Mutating a minibinder against a bacterial pyrophosphatase

The target was inorganic pyrophosphatase from Thermus thermophilus, an enzyme that splits pyrophosphate into phosphate. Its binding site combined a helical stretch with several loops, mixing nonpolar and charged side chains.

Target sequence: ANLKSLPVGDKAPEVVHMVIEVPRGSGNKYEYDPDLGAIKLDRVLPGAQFYPGDYGFIPSTLAEDGDPLDGLVLSTYPLLPGVVVEVRVVGLLLMEDEKGGDAKVIGVVAEDQRLDHIQDIGDVPEGVKQEIQHFFETYKALEAKKGKWVKVTGWRDRKAALEEVRACIARYKG

The starting binder, with 64 residues and two helices: SSEEERERVLEILRKILNKLYYLQWWLEKQIRTNGENREEYARQYGAVEEAMDELSRLYREVKQ

This is the structural model for those sequences.
Amino acid sequence: ANLKSLPVGDKAPEVVHMVIEVPRGSGNKYEYDPDLGAIKLDRVLPGAQFYPGDYGFIPSTLAEDGDPLDGLVLSTYPLLPGVVVEVRVVGLLLMEDEKGGDAKVIGVVAEDQRLDHIQDIGDVPEGVKQEIQHFFETYKALEAKKGKWVKVTGWRDRKAALEEVRACIARYKG
Amino acid sequence: SSEEERERVLEILRKILNKLYYLQWWLEKQIRTNGENREEYARQYGAVEEAMDELSRLYREVKQ
């Protein structure tokens, strides 16, 4: 068994399971390695750059690049690598990088009562969105000689995010 | 009307919670990265956390 095939959740697409790979505040990029069956250190981020939210993937989904759909989760407290959490979907972050277009679900920990007021992308503080955008646009900056770059192309609302989650669930099923 | 007043209260609570969440986010970052003032930031974080607990509880009660 591997983590990519865990159930997406009974309340999908509104609430999905998410496997956390990288905790908020981490300068390490962790990644699930299905061959090892474990979360593995992919690399240490260059410079003083830290993940602005808990980051991972939604199991039983398939994005166009052949990987599960990624997500960034807002939480009161950082989550541990490898935990499965229920995430309420509130938005979608669109970007491009050297490998093409990419999308990331923005969500909140469903069982975090302090975040109940966040139901759509407009409920996420602008300062938080700016820091998330800045992180993704700059965390590869010291790797530019390796051809790595990121540009955020848009923020989409909950409706768009749910459509993307549905599409990735359908693609996974074939 | 009472429905209009209820919605107005919810809007105010959302705005306050949004600001507190951003402040909590910022304070956590300071605690992680600023050793000289870490103890003071931790006290402020705790106060914000308590305020968010109280207001999020009120938000849910009003929303019911």

Every structure and binding outcome here came from prediction, and none was measured. A script made each variant by mutating the best binder so far, which we will call the baseline.

1. Leu17Thr and Tyr21Leu changed the binder's first helix, where Leu17 touched target His117 and Tyr21 lay against target Leu115, Pro125 and Val128. The predicted interface was worse than the baseline's. No reliable pose emerged, though the smaller side chains may have covered less of the target.

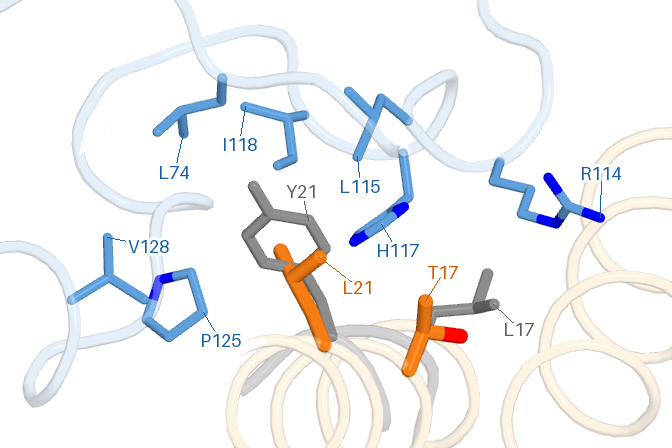
Leu17Thr and Tyr21Leu near target Leu115, His117, Pro125 and Val128, with old side chains gray, new ones orange and target residues blue. Here and below, any dashes link polar atoms that lie close in one sampled model; the description keeps to bonds found in a majority of the models.

2. Leu17Tyr and Asn18Arg replaced that same leucine and an asparagine that hydrogen-bonded to the target's Asp123 backbone and touched its Pro125. Predicted affinity decreased. The binder could not be placed confidently, so crowding by the larger residues was only a guess.

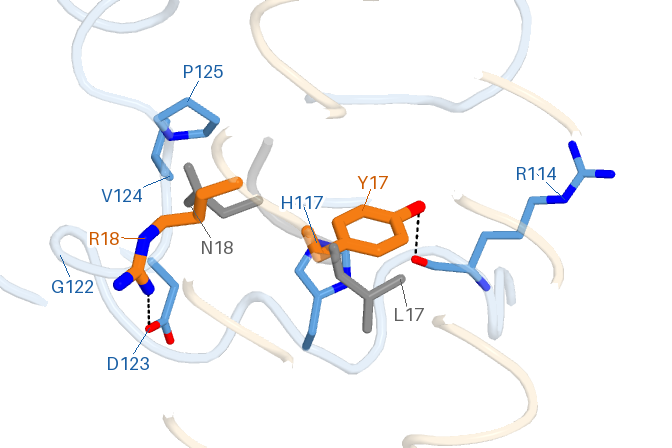
Leu17Tyr and Asn18Arg near target His117, Asp123 and Pro125.

3. Tyr22Gly and Trp25Phe altered two first-helix rings. Tyr22 covered target Pro125, Gly127 and Val128 and hydrogen-bonded to Glu131, while Trp25 met target Pro52, Val128 and Glu131. The computed effect on binding was neutral. Glycine only grazed the target, but phenylalanine kept all three partners, suggesting that some bulk was dispensable.

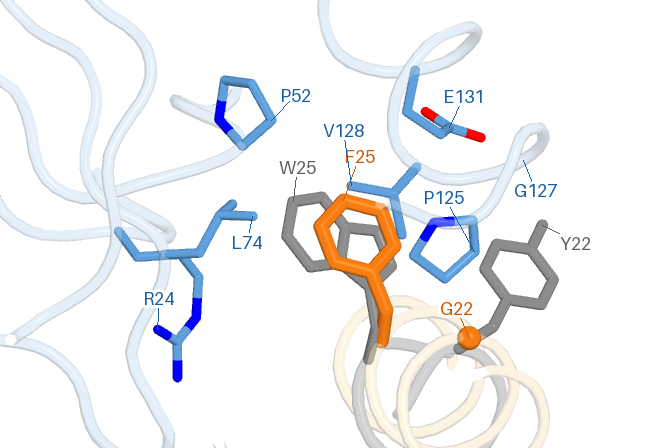
Tyr22Gly and Trp25Phe near target Pro52, Pro125, Val128 and Glu131.

4. Tyr22Gly removed the ring over target Pro125 again, alongside Arg57Thr and Gln64Ser at positions without steady target contact. The modelled interface roughly equalled the baseline's. An uncertain pose left this unexplained.

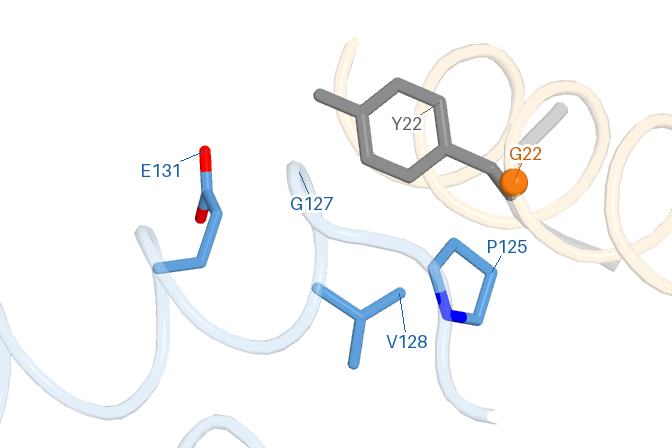
Tyr22Gly near target Pro125, Gly127, Val128 and Glu131.

5. Lys29Arg, Asp53Glu and Arg60Lys changed residues that formed salt bridges with target Glu131, Arg114 and Asp116, respectively. Predicted affinity was maintained. The new contacts were unresolved, but keeping each charge may have sufficed.

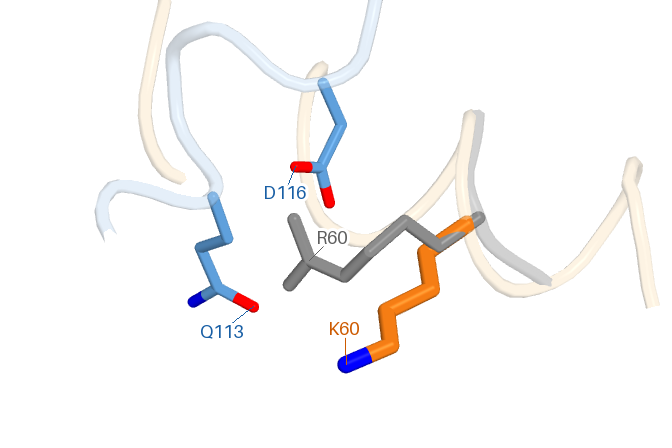
Arg60Lys near target Gln113 and Asp116.

6. Glu28Arg reversed a charge paired with target Arg24, while Met52Val and Ser56Gln changed second-helix residues resting on target Arg114. The computed effect was unfavorable. Repulsion between arginines was plausible, but no dependable pose supported it.

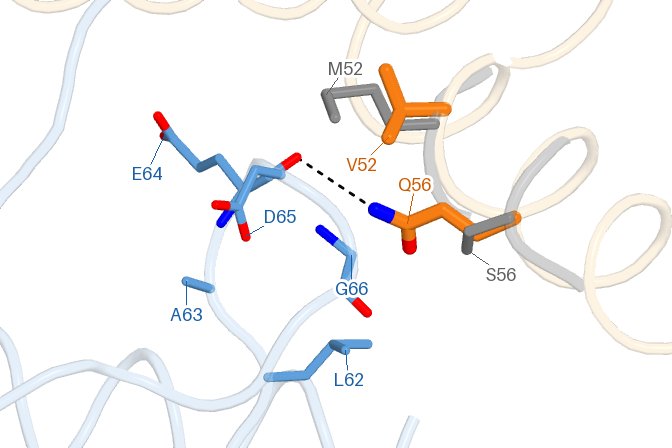
Met52Val and Ser56Gln near target Leu62 through Gly66, with the old binder overlaid on the new pose.

7. Asn18Ser and Tyr22Gly shrank two residues bordering target Pro125. The predicted interface improved, making this the new baseline. Serine kept the hydrogen bond to the target's Asp123 backbone, glycine made little contact, and binder Arg14 reached target His117. Smaller residues may have let the helix settle better, though neither mutation was tested alone.

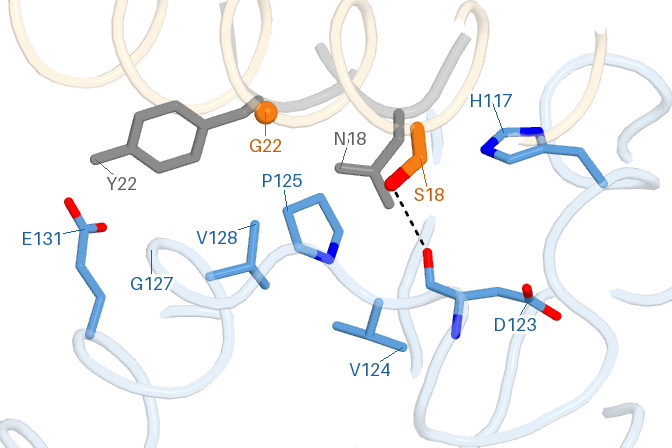
Asn18Ser and Tyr22Gly near target Asp123, Pro125 and Val128.

8. Ser18Trp replaced the serine bonded to target Asp123, and Glu28Asp shortened the partner of target Arg24. Predicted affinity fell sharply. There was no trustworthy pose, but tryptophan may have been too bulky beside the target's backbone.

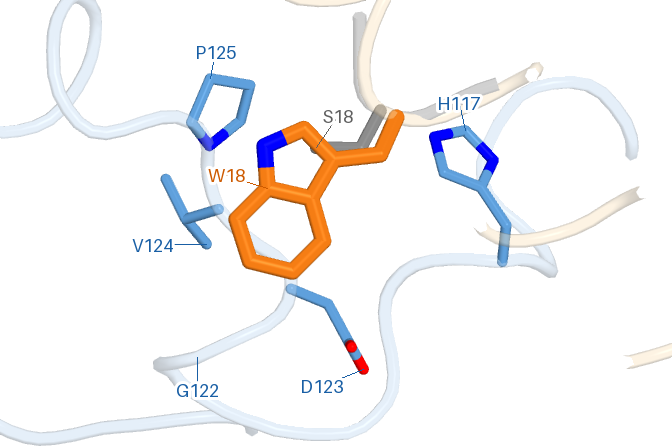
Ser18Trp near target His117, Asp123 and Pro125.

9. Gln24Phe changed a residue without steady contact, and Trp25Phe trimmed a ring then touching target Pro52, Leu74, Val128, Glu131 and Ile132. The computed effect was favorable, and both were kept. Binder Phe24 rested on target Thr76, while Phe25 retained target Pro52, Val128 and Glu131. The added loop contact may have helped.

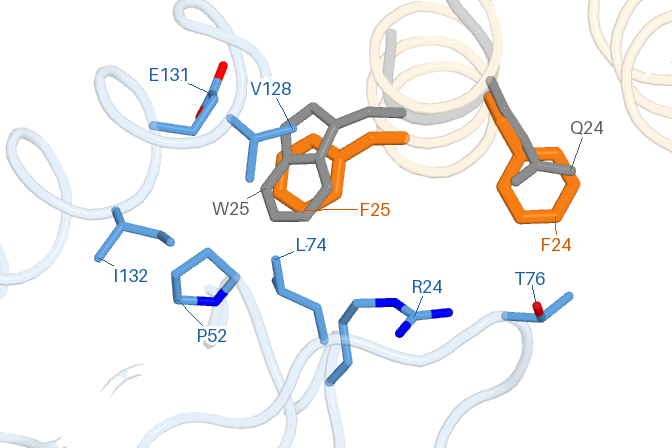
Gln24Phe and Trp25Phe near target Pro52, Thr76 and Val128.

10. Arg14Lys, Glu49Ile and Arg57Thr came together. Arg14 touched target His117, Glu49 hydrogen-bonded to target Tyr77, and Arg57 had no steady partner. The modelled interface beat the baseline's, so all three were carried forward. Lysine added a salt bridge to target Asp123, isoleucine met target Arg114, and threonine hydrogen-bonded to target Gln113. Any of these could have contributed.

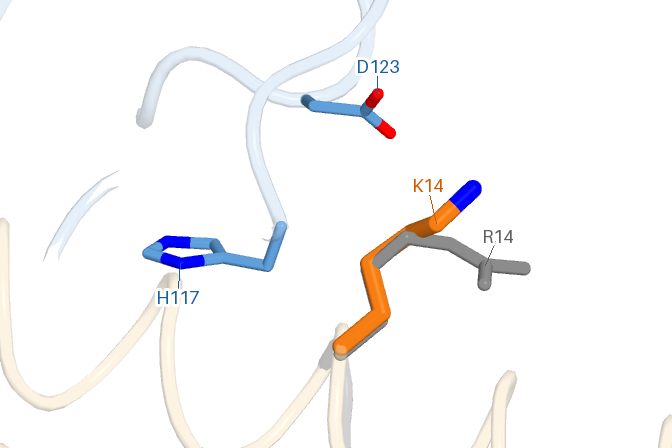
Arg14Lys near target His117 and Asp123.

11. Glu28Asp and Thr57Asn changed the partners of target Arg24 and Gln113. Predicted affinity held about level, and the baseline stayed. Both the salt bridge and the hydrogen bond survived, suggesting that these positions tolerated similar chemistry in a different shape.

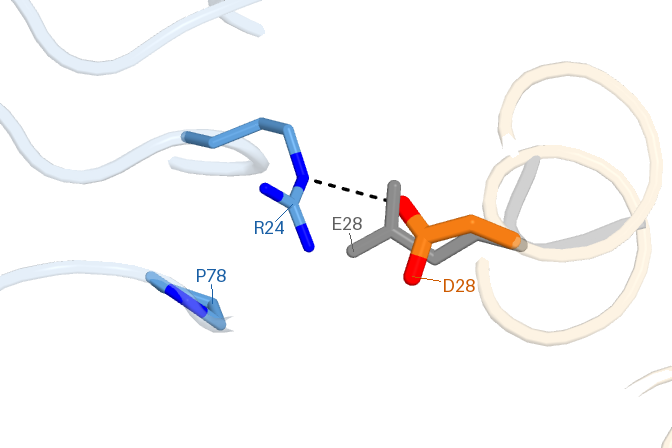
Glu28Asp near target Arg24 and Pro78.

12. Ser18Trp replaced the serine at the target's Asp123 backbone, this time with Ala51Met, which lacked steady contact. The computed effect was unfavorable. Tryptophan lay against target Asp123 and Pro125 without the hydrogen bond, while methionine found no partner, pointing to position 18 as the likelier cause.

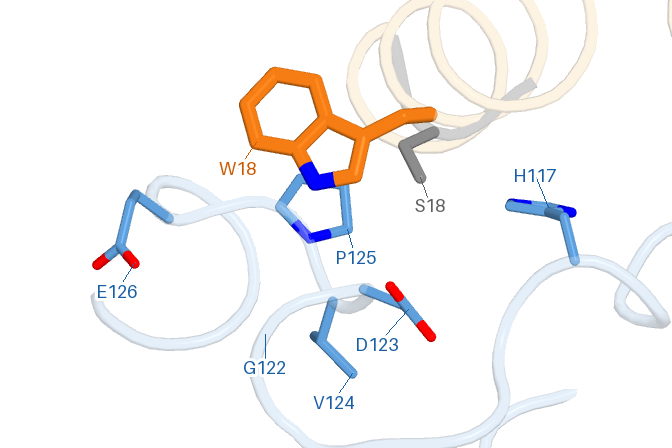
Ser18Trp near target Asp123, Val124 and Pro125.

13. Ser56Asn and Arg60Asn changed two residues hydrogen-bonded to target Gln113, the arginine also pairing with target Asp116. The predicted interface was worse than the baseline's. The asparagines bonded to the target's Arg114 backbone and Asp116, which apparently did not repay losing the salt bridge and the hold on Gln113.

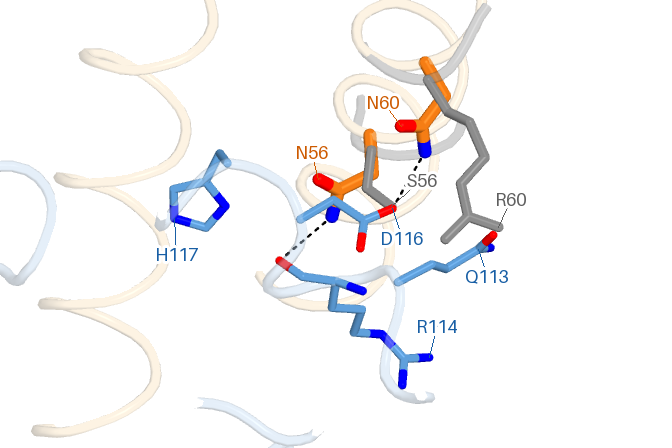
Ser56Asn and Arg60Asn near target Gln113, Arg114 and Asp116.

14. Phe24His swapped the ring on target Thr76, and Glu39Ala changed a residue without steady contact. Predicted affinity increased slightly, and both joined the baseline. Histidine kept the contact and added a hydrogen bond to that threonine's backbone, a plausible source of the gain, since alanine engaged nothing.

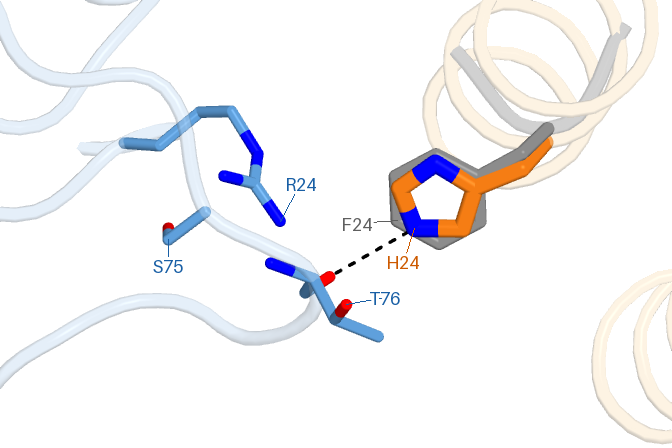
Phe24His near target Arg24, Ser75 and Thr76.

15. Ser18Trp and Glu28Asp recurred on this baseline, where the serine hydrogen-bonded to target His117 and Asp123 and the glutamate paired with target Arg24. The computed effect was strongly unfavorable. Aspartate kept the salt bridge and tryptophan bonded to the target's backbone, but binder Lys14, Tyr21 and His24 each lost packing. Accommodating the large ring may have displaced the helix.

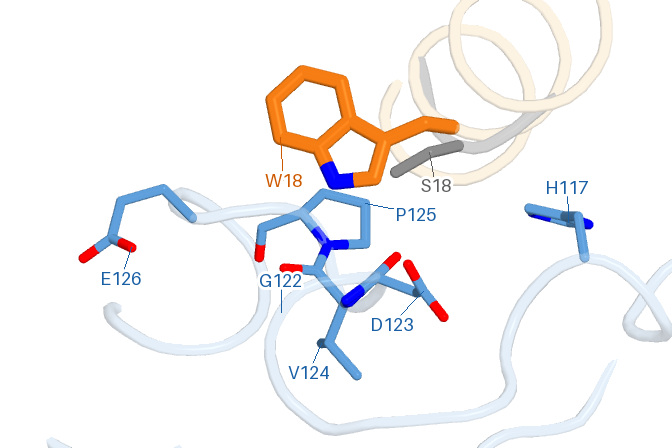
Ser18Trp near target His117, Asp123, Val124 and Pro125.

16. Glu28Asp shortened the partner of target Arg24, and Arg60Lys changed the residue holding target Gln113 and Asp116. The modelled interface about matched the baseline's, and neither was kept. Aspartate preserved its bridge, while lysine only brushed target Gln113, suggesting that the arginine's contacts were not essential.

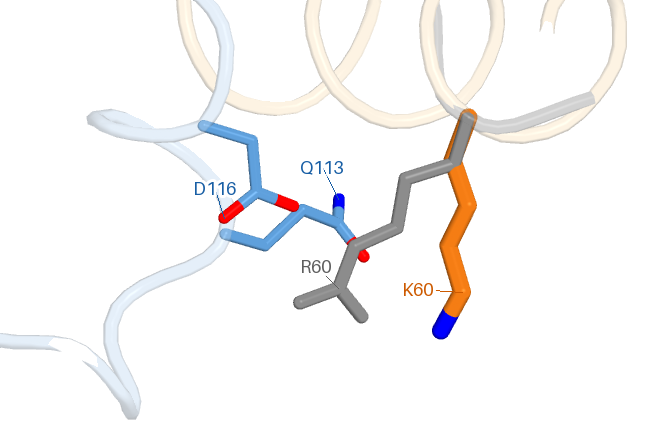
Arg60Lys near target Gln113 and Asp116.

17. Ser18Asn restored the starting residue beside target His117 and Asp123, with Glu28Asp again opposite target Arg24. Predicted affinity decreased. Asparagine kept the bond to target Asp123 and touched Pro125, but lacked the His117 bond. Because Glu28Asp had appeared in two neutral variants, the larger residue at 18 seemed the likelier cause.

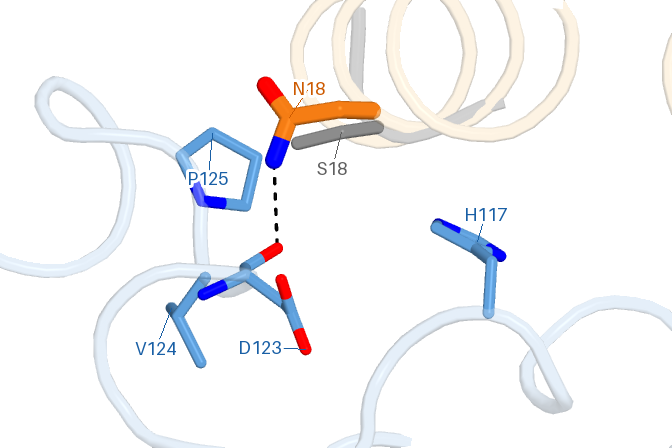
Ser18Asn near target His117, Asp123 and Pro125.

18. Lys14Met replaced a residue touching target His117 and paired with Asp123, while Gly22Met added a side chain where glycine skimmed target Pro125 and Val128. The computed effect was strongly unfavorable. Binder Met22 gained packing, but the salt bridge vanished, as did binder Ser18's bond to target His117. Lost charge, added bulk or both could have been responsible.

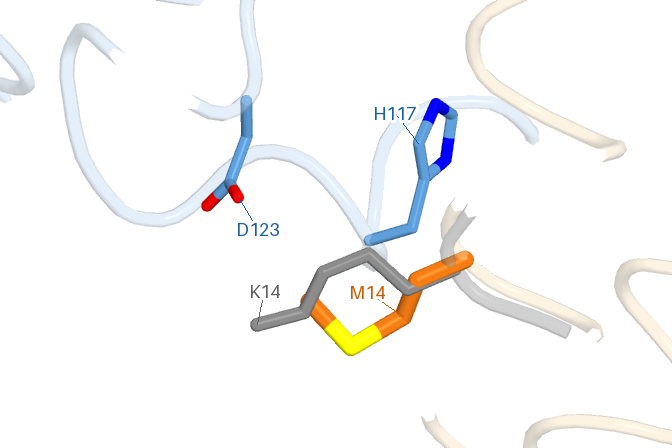
Lys14Met near target His117 and Asp123.

19. Gly22Tyr restored the ring beside target Pro125, and His24Arg replaced the histidine on target Thr76. The predicted interface was worse than the baseline's. The new arginine kept the backbone bond but approached the target's own Arg24. Tyrosine touched target Pro125 and Gly127, while binder Ser18 lost both hydrogen bonds. Repulsion and crowding were both plausible.

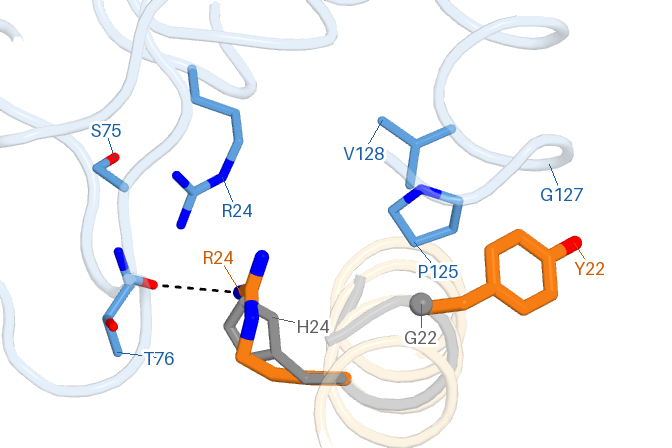
Gly22Tyr and His24Arg near target Arg24, Thr76 and Pro125.

The best design was variant 14: SSEEERERVLEILKKILSKLYGLHFWLEKQIRTNGENRAEYARQYGAVIEAMDELSTLYREVKQ

It carried Arg14Lys, Asn18Ser, Tyr22Gly, Gln24His, Trp25Phe, Glu39Ala, Glu49Ile and Arg57Thr. It was predicted to bind far better than the start, with moderate confidence in the modelled interface.

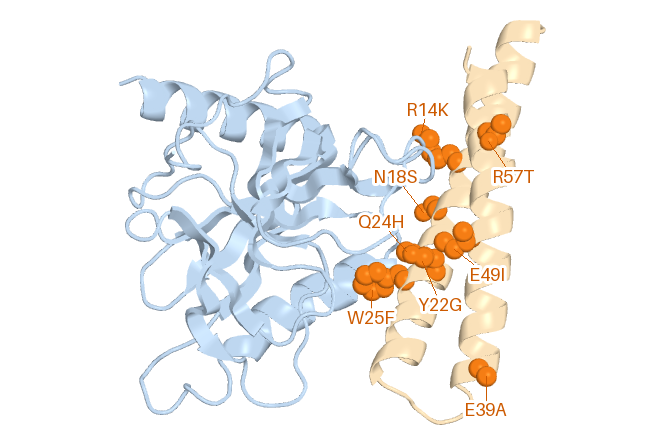
The final complex, with the target pale blue, the binder pale orange and side chains that differ from the start as orange spheres.

So what did this target want? On the binder's first helix, the predictions favored aromatic rings at 21 and 25 over the nonpolar surface around target Pro52, Leu115 and Val128, with a small serine at 18 and glycine at 22 near target Asp123 and Pro125. Histidine at 24 offered both packing and a hydrogen bond to target Thr76. Complementary charges surrounded this core: binder Lys14 faced target Asp123, an acid at 28 faced target Arg24, and binder Lys29 faced target Glu131.

On the second helix, the favored design paired binder Asp53 with target Arg114 and held target Gln113 through polar residues at 56, 57 and 60. The predictions argued against enlarging position 18, restoring bulk at 22, shrinking the ring at 21, removing the charge at 14 or bringing arginine near target Arg24. Since every variant combined mutations, each of these preferences remained an inference.